Fitting a small helical binder to an oily protein surface

An exposed patch of oily side chains poses a problem of shape: a binder must cover it snugly enough to exclude water while accommodating the polar groups scattered through it. The site here, on an NAD(P)-binding domain-containing protein from leotiomyceta, is such a patch, formed by a helix and nearby loops.

Target sequence: MAPLTVLVLGGTGPAGICLLRELLYRKHKVVAYARSPQKIPSDLSSDPLLETVKGDLTDKAALDTAVAKVNVVISLLGPLITDRTSPPNAIPDFYKDSLFPAMRRHGVKRIFAMGTLTITRKEDAFTVLQPSINFMVRTVFSNAYRAITTIGKTFENEAKDLDWTQFRISAIPGEPDKESWMKDREDGKVFVGYVGQKGYTYSIPRSLLARWLVDSAESGLPDWIRKAPAVAKLSGS

The starting design is a three-helix minibinder of 70 residues: SDAEFVAEMKIFLKMLEAILAQQGPASEEQAKEAFARIYELYKKEYGGSKDPKDQRVLRLFKLLHDEIFQ

Folding the sequences together gives this model.
Amino acid sequence: MAPLTVLVLGGTGPAGICLLRELLYRKHKVVAYARSPQKIPSDLSSDPLLETVKGDLTDKAALDTAVAKVNVVISLLGPLITDRTSPPNAIPDFYKDSLFPAMRRHGVKRIFAMGTLTITRKEDAFTVLQPSINFMVRTVFSNAYRAITTIGKTFENEAKDLDWTQFRISAIPGEPDKESWMKDREDGKVFVGYVGQKGYTYSIPRSLLARWLVDSAESGLPDWIRKAPAVAKLSGS
Amino acid sequence: SDAEFVAEMKIFLKMLEAILAQQGPASEEQAKEAFARIYELYKKEYGGSKDPKDQRVLRLFKLLHDEIFQ
């Protein structure tokens, strides 16, 4: 297996830390682009395979330097569901105006980007729970709803020349400490498909998701290019 | 079945409770109040819908509401 150089966005959050642990465990080079890289635990930030690039969603020059060093992007960016004050276009505009152009300039085509069940697909089978959750988000957490749906449209409309996958999650439990990561990365098998298909659940441990993301980056996940699979812990595993 | 659908709606309530906890200490009562408001909004928007999928969601919200607020 040839080693990767992976750009991680959203690496300071709990899922991001699980992802950094998994990448470094597998000896991949990692560039973490973060506003507050000091939040990365010292056992990870001291690893010589991890480089941090400090920057926010608007710092195009800092982002360009990070993208120039990598061959694949894993983005865990998304709104906090309860945030009612952040501009809903901040993350979509970052993708459209900053990340996608930088990827094009540097020949980086592959990106795995987080989505949620609020992004729907015609291949999703009817379940009662998905429209119930989506109604709640639309009516009570409308800022997040607008941000999430706009992200989905941005990939569809602005990234047709890129090899993107939007992995759609629901609940992602699990703590990001090393001991929890080691346990949780072995906690089941991963369902990849569409909502309502046999085996789909509404949850995946953060560290199992991180393991699947690194597997996917290593393989390239060619069957899911320009698609938005639902990703969950496989039922019964 | 109705029991399977009620189980799914209990998952919904637990997700709502977890989301509200992110804003600070939340009580079960705050989650129940938020659910009641979501249910009223759903009835207003979809209560007259002829789409059977909308009516299935409404029925399950009603079953959960009746279980919570008896």

All structures and substitution effects here are inferred from computed models, not measured. Each candidate is made from and compared with the template, the best design so far.

At the start, the binder's first helix lies against target Leu129, Ile133 and Met136. Its second meets target Phe135 and Arg138, and its third reaches target Phe126, Val128 and Pro131.

If F12W+I19T is made, the binder is predicted to bind far worse. In the template, binder Phe12 nestles among target Leu129, Ser132, Ile133 and Met136, while binder Ile19 meets target Ile81 and Phe141. The candidate cannot be placed reliably. Tryptophan may crowd the first spot, or threonine may be too small and polar for the second.

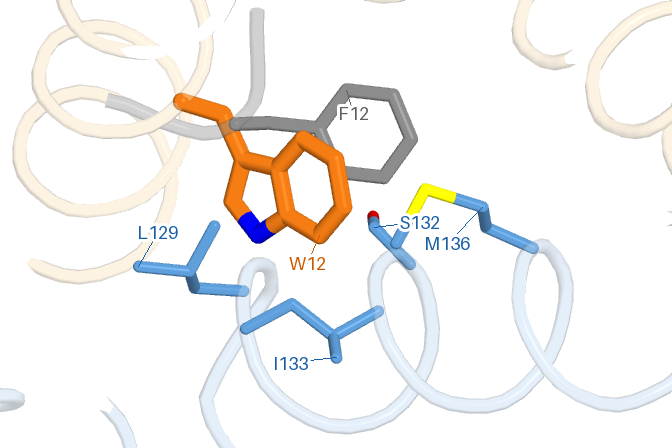
F12W overlaid on the template's pose, with the old side chain gray, the new one orange, and target Leu129, Ser132, Ile133 and Met136 blue. Only one of the repeated predictions is pictured each time, with dashes for its possible hydrogen bonds; the text counts only contacts that most of the models share.

All told, the Q23D+E45I candidate is expected to bind much more weakly. Binder Gln23 originally rests against target Thr82, and binder Glu45 forms a salt bridge with target Arg138. Isoleucine cannot keep that charge pairing, but with paired substitutions and no dependable pose, the cause stays open.

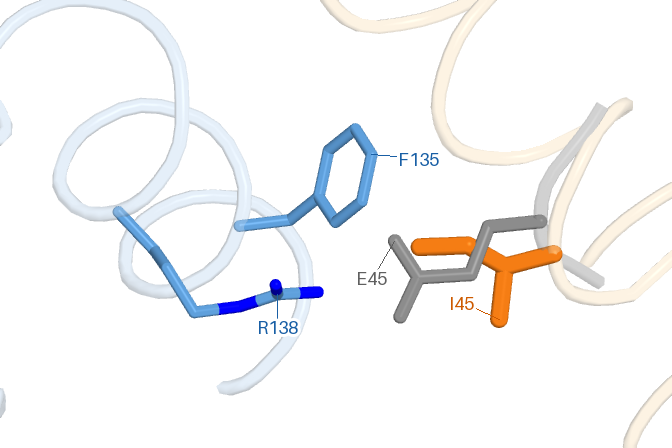
E45I overlaid on the template's pose, with target Phe135 and Arg138.

Binding is modelled for F12L+Q23D, which hurts it greatly. No convincing arrangement emerges. Leucine may underfill the space that binder Phe12 occupies between target Leu129 and Met136, though the shorter, charged aspartate near target Thr82 could also be responsible.

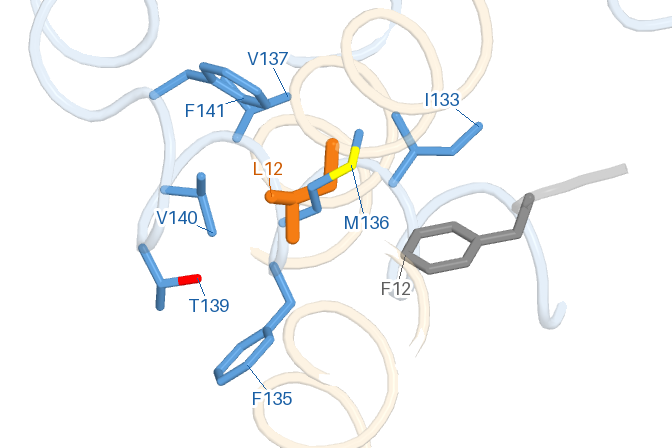
F12L overlaid on the template's pose, with target residues including Ile133, Phe135 and Met136.

If F5Y+E8Q were made, predicted binding would improve. Binder residue 5 gives up its steady contact with target Val128, and binder residue 8 only grazes target Val128 and Leu129 before and after, so contacts do not explain the gain. Removing a charge beside oily residues may help. Both substitutions enter the template.

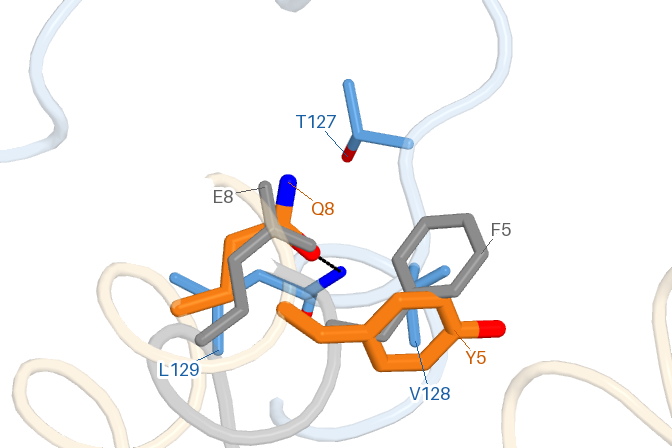
F5Y+E8Q with target Thr127, Val128 and Leu129.

For the I19W+Y46N candidate, computed binding deteriorates sharply. Binder Trp19 contacts target Met136 and Phe141 but misses target Ile81, which isoleucine reaches. Binder Asn46 merely brushes target Phe135, where tyrosine lays an aromatic ring. Either loss of hydrophobic cover could matter.

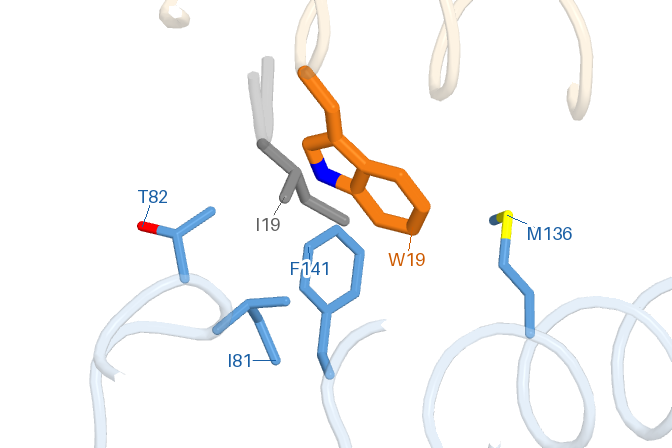
I19W with target Ile81, Thr82, Met136 and Phe141.

R56M, in the binder's third helix, leaves predicted binding about as it is. Methionine keeps arginine's contact with target Phe126 and adds target Val128. The charge thus appears dispensable, and an extra contact need not bring a gain. The template retains Arg56.

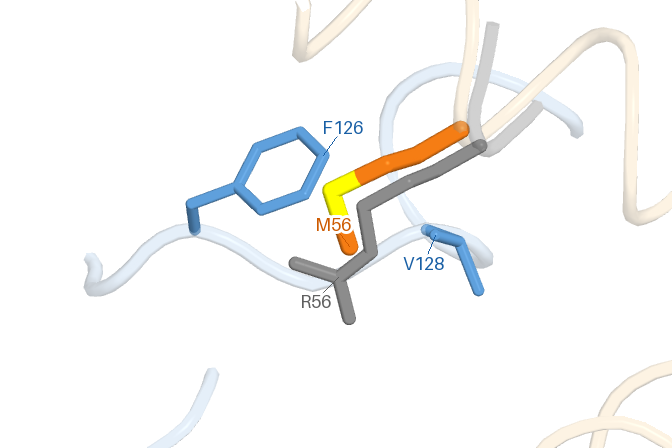
R56M with target Phe126 and Val128.

If Q22N+R56W is made, the binder is expected to bind far worse. Binder Trp56 still meets target Phe126, while binder Asn22 loses glutamine's faint touch on target Ile81 and Thr82. These small differences hardly explain the drop, although rigid tryptophan may fit less easily than flexible arginine or methionine.

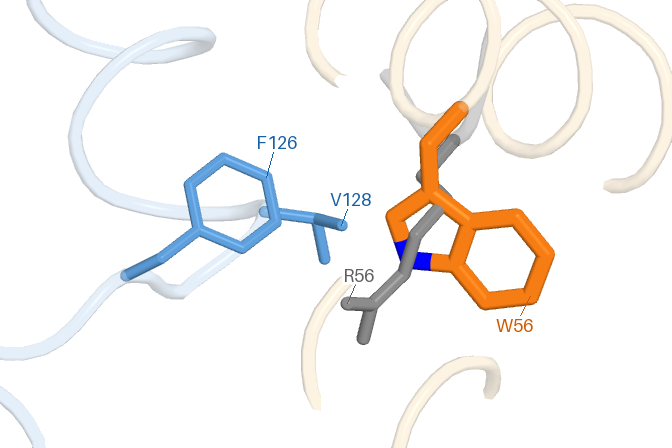
R56W with target Phe126 and Val128.

Overall, the L60E candidate is predicted to bind much more strongly. Binder residue 60 lies against target Val128 as either leucine or glutamate, and the changes appear elsewhere. Binder Tyr5 gains target Phe126, and binder Gln8 settles against target Val128 and hydrogen-bonds to its backbone, while binder Ile38 loses target Val140. Glutamate may encourage a small adjustment that lets the earlier substitutions engage. L60E joins the template.

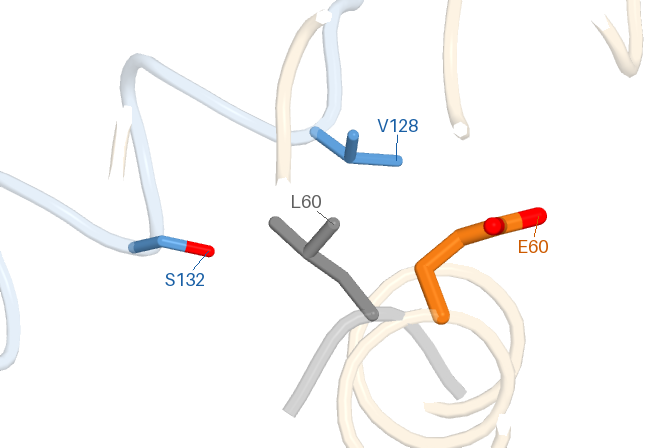
L60E with target Val128 and Ser132.

Binding is computed for F12P+K53M, which harms it severely. The template sets Phe12 against the target helix and Lys53 against target Phe126, but the candidate finds no trustworthy placement. Proline removes the aromatic ring and tends to break helices, making it the likelier, though unproven, cause.

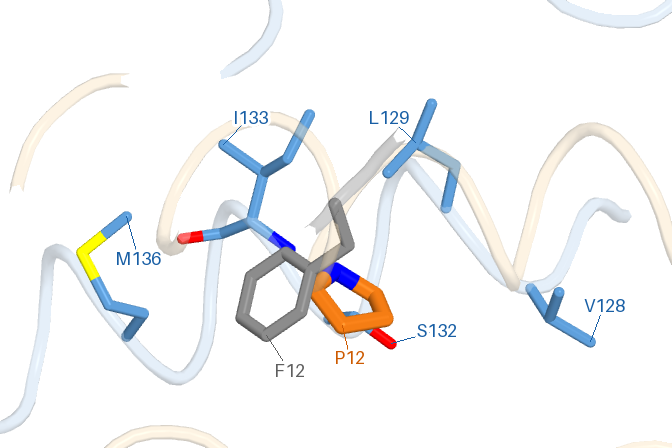
F12P overlaid on the template's pose, with target Val128, Leu129, Ser132, Ile133 and Met136.

Were Q23S made, modelled binding would be badly compromised. The binder shifts, and its residue 23 meets target Thr201 instead of Thr82. Binder Met15 loses target Leu129, and binder Leu16 loses target Met136. Glutamine's length may help hold the first helix in register.

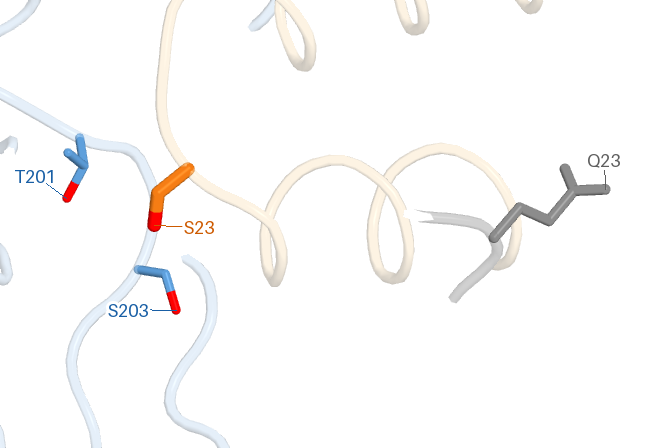
Q23S with target Thr201 and Ser203, the template overlaid on the new pose.

For the P25E candidate, predicted binding persists essentially unchanged. Neither side chain in this binder loop engages the target steadily, which probably explains the tolerance. The template keeps Pro25.

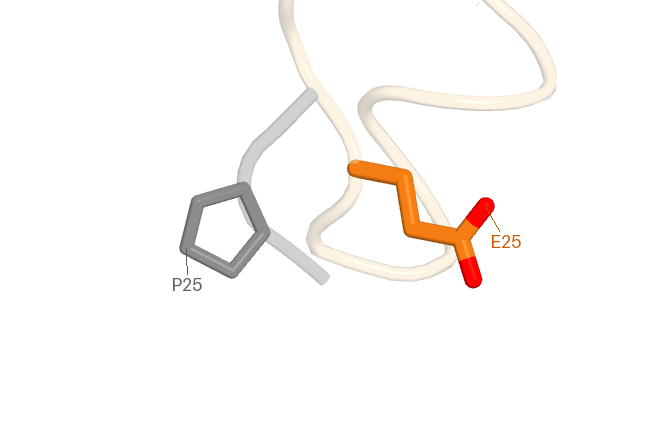
P25E, with no target residue near enough to draw.

Y5I+F61S, spanning the binder's first and third helices, greatly weakens predicted binding. In the template, Tyr5 covers target Phe126 and Val128, and Phe61 adjoins target Ser132. The candidate's placement is uncertain. Losing either ring could leave a gap at the interface or between the binder's helices.

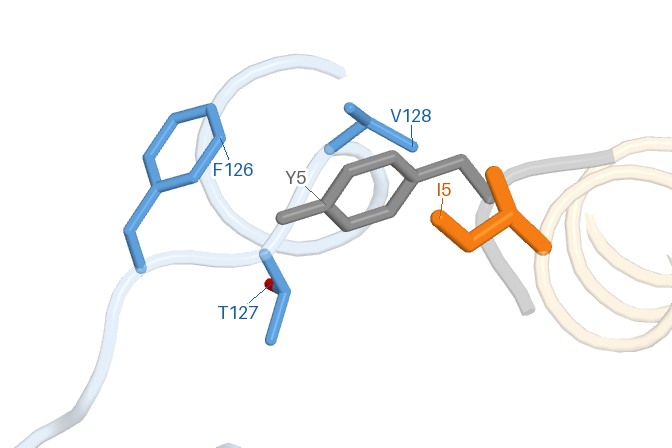
Y5I overlaid on the template's pose, with target Phe126, Thr127 and Val128.

If R37K is made, the binder is predicted to bind far worse. Binder Arg37 has no persistent target contact and lysine preserves its charge, yet no reliable complex results. The contacts offer no explanation.

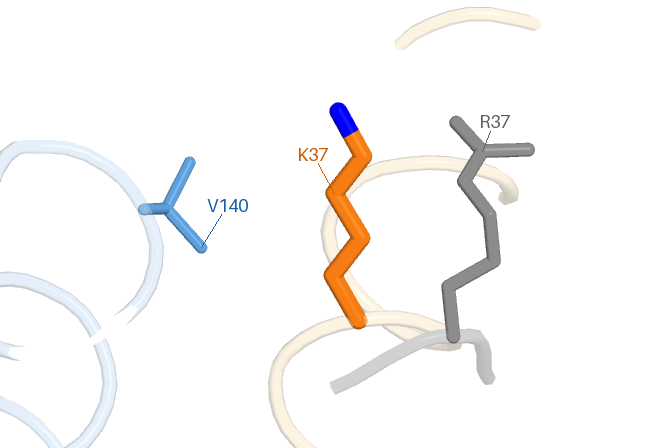
R37K overlaid on the template's pose, with target Val140.

All told, the F69R candidate is expected to bind about the same. Binder residue 69 makes no lasting target contact in either form, so this position near the chain's end seems to accept very different chemistry. The template keeps Phe69.

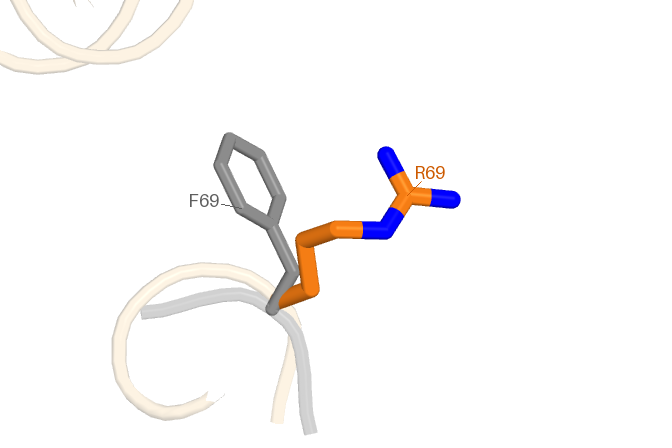
F69R, with no target residue within drawing range.

Binding is modelled for Y42V, which hurts it greatly. Binder Tyr42 presses against target Phe135 in the template, whereas the candidate has no well-defined pose. Short, branched valine probably cannot replace that aromatic contact, and it also suits helices less well.

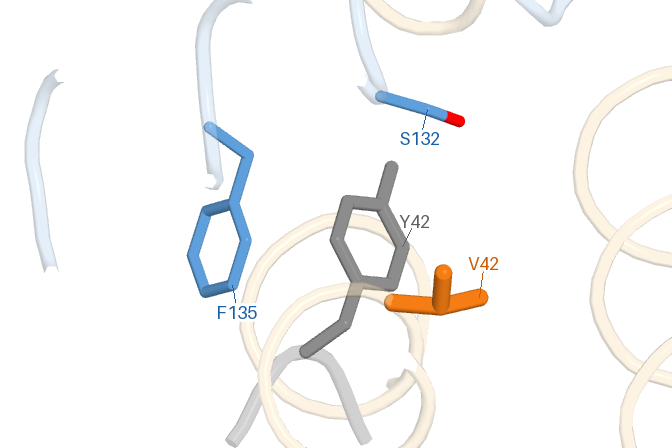
Y42V overlaid on the template's pose, with target Ser132 and Phe135.

If V57R were made, computed binding would be severely compromised. Binder Val57 tucks among target Phe126, Val128 and Pro131, and with arginine the binder cannot be positioned with confidence. A long, charged side chain probably finds neither room nor a partner in this nonpolar nook.

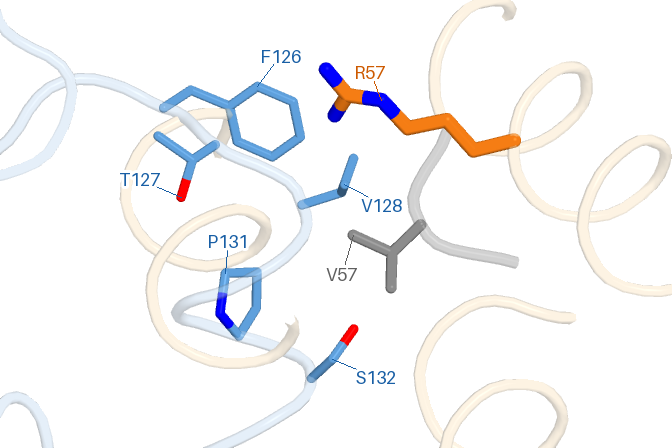
V57R overlaid on the template's pose, with target residues including Phe126, Val128 and Pro131.

The best design carries F5Y+E8Q+L60E and is predicted to bind far better than the start, with a confidently modelled interface: SDAEYVAQMKIFLKMLEAILAQQGPASEEQAKEAFARIYELYKKEYGGSKDPKDQRVLREFKLLHDEIFQ

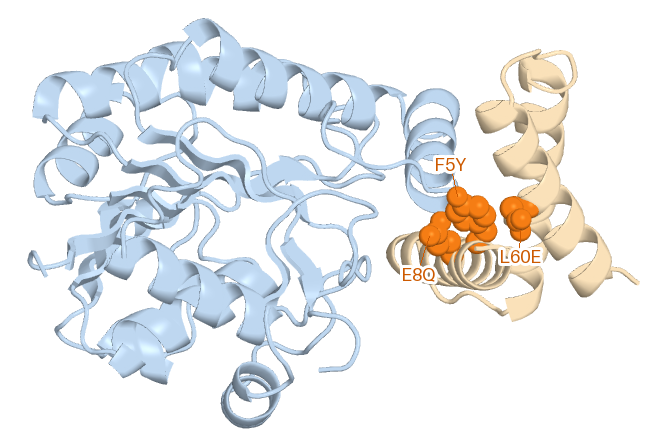
The final complex, with the target pale blue, the binder pale orange and the substituted side chains as orange spheres.

For this target, the predictions favor a fitted hydrophobic center. Binder Phe12 faces target Leu129, Ile133 and Met136, with binder Ile11, Met15, Leu16 and Ile19 extending the oily surface. Binder Tyr42 and Tyr46 supply rings against target Phe135, and compact binder Val57 fits beside target Pro131. Single substitutions support the choices at binder positions 42 and 57, whereas the evidence at 12, 19 and 46 comes only from pairs.

Around that center, the predictions favor polar side chains with reach: binder Gln8 hydrogen-bonding to the backbone of target Val128 and Leu129, binder Gln23 at target Thr82, and binder Glu45 opposite target Arg138. Glutamate at binder position 60 gives the largest predicted gain, though it is tested only with Tyr5 and Gln8 present. The models argue against shrinking the interface rings, putting a bulky charge at binder position 57, shortening binder Gln23, or assuming that a residue without steady target contacts, such as binder Arg37, is free to change.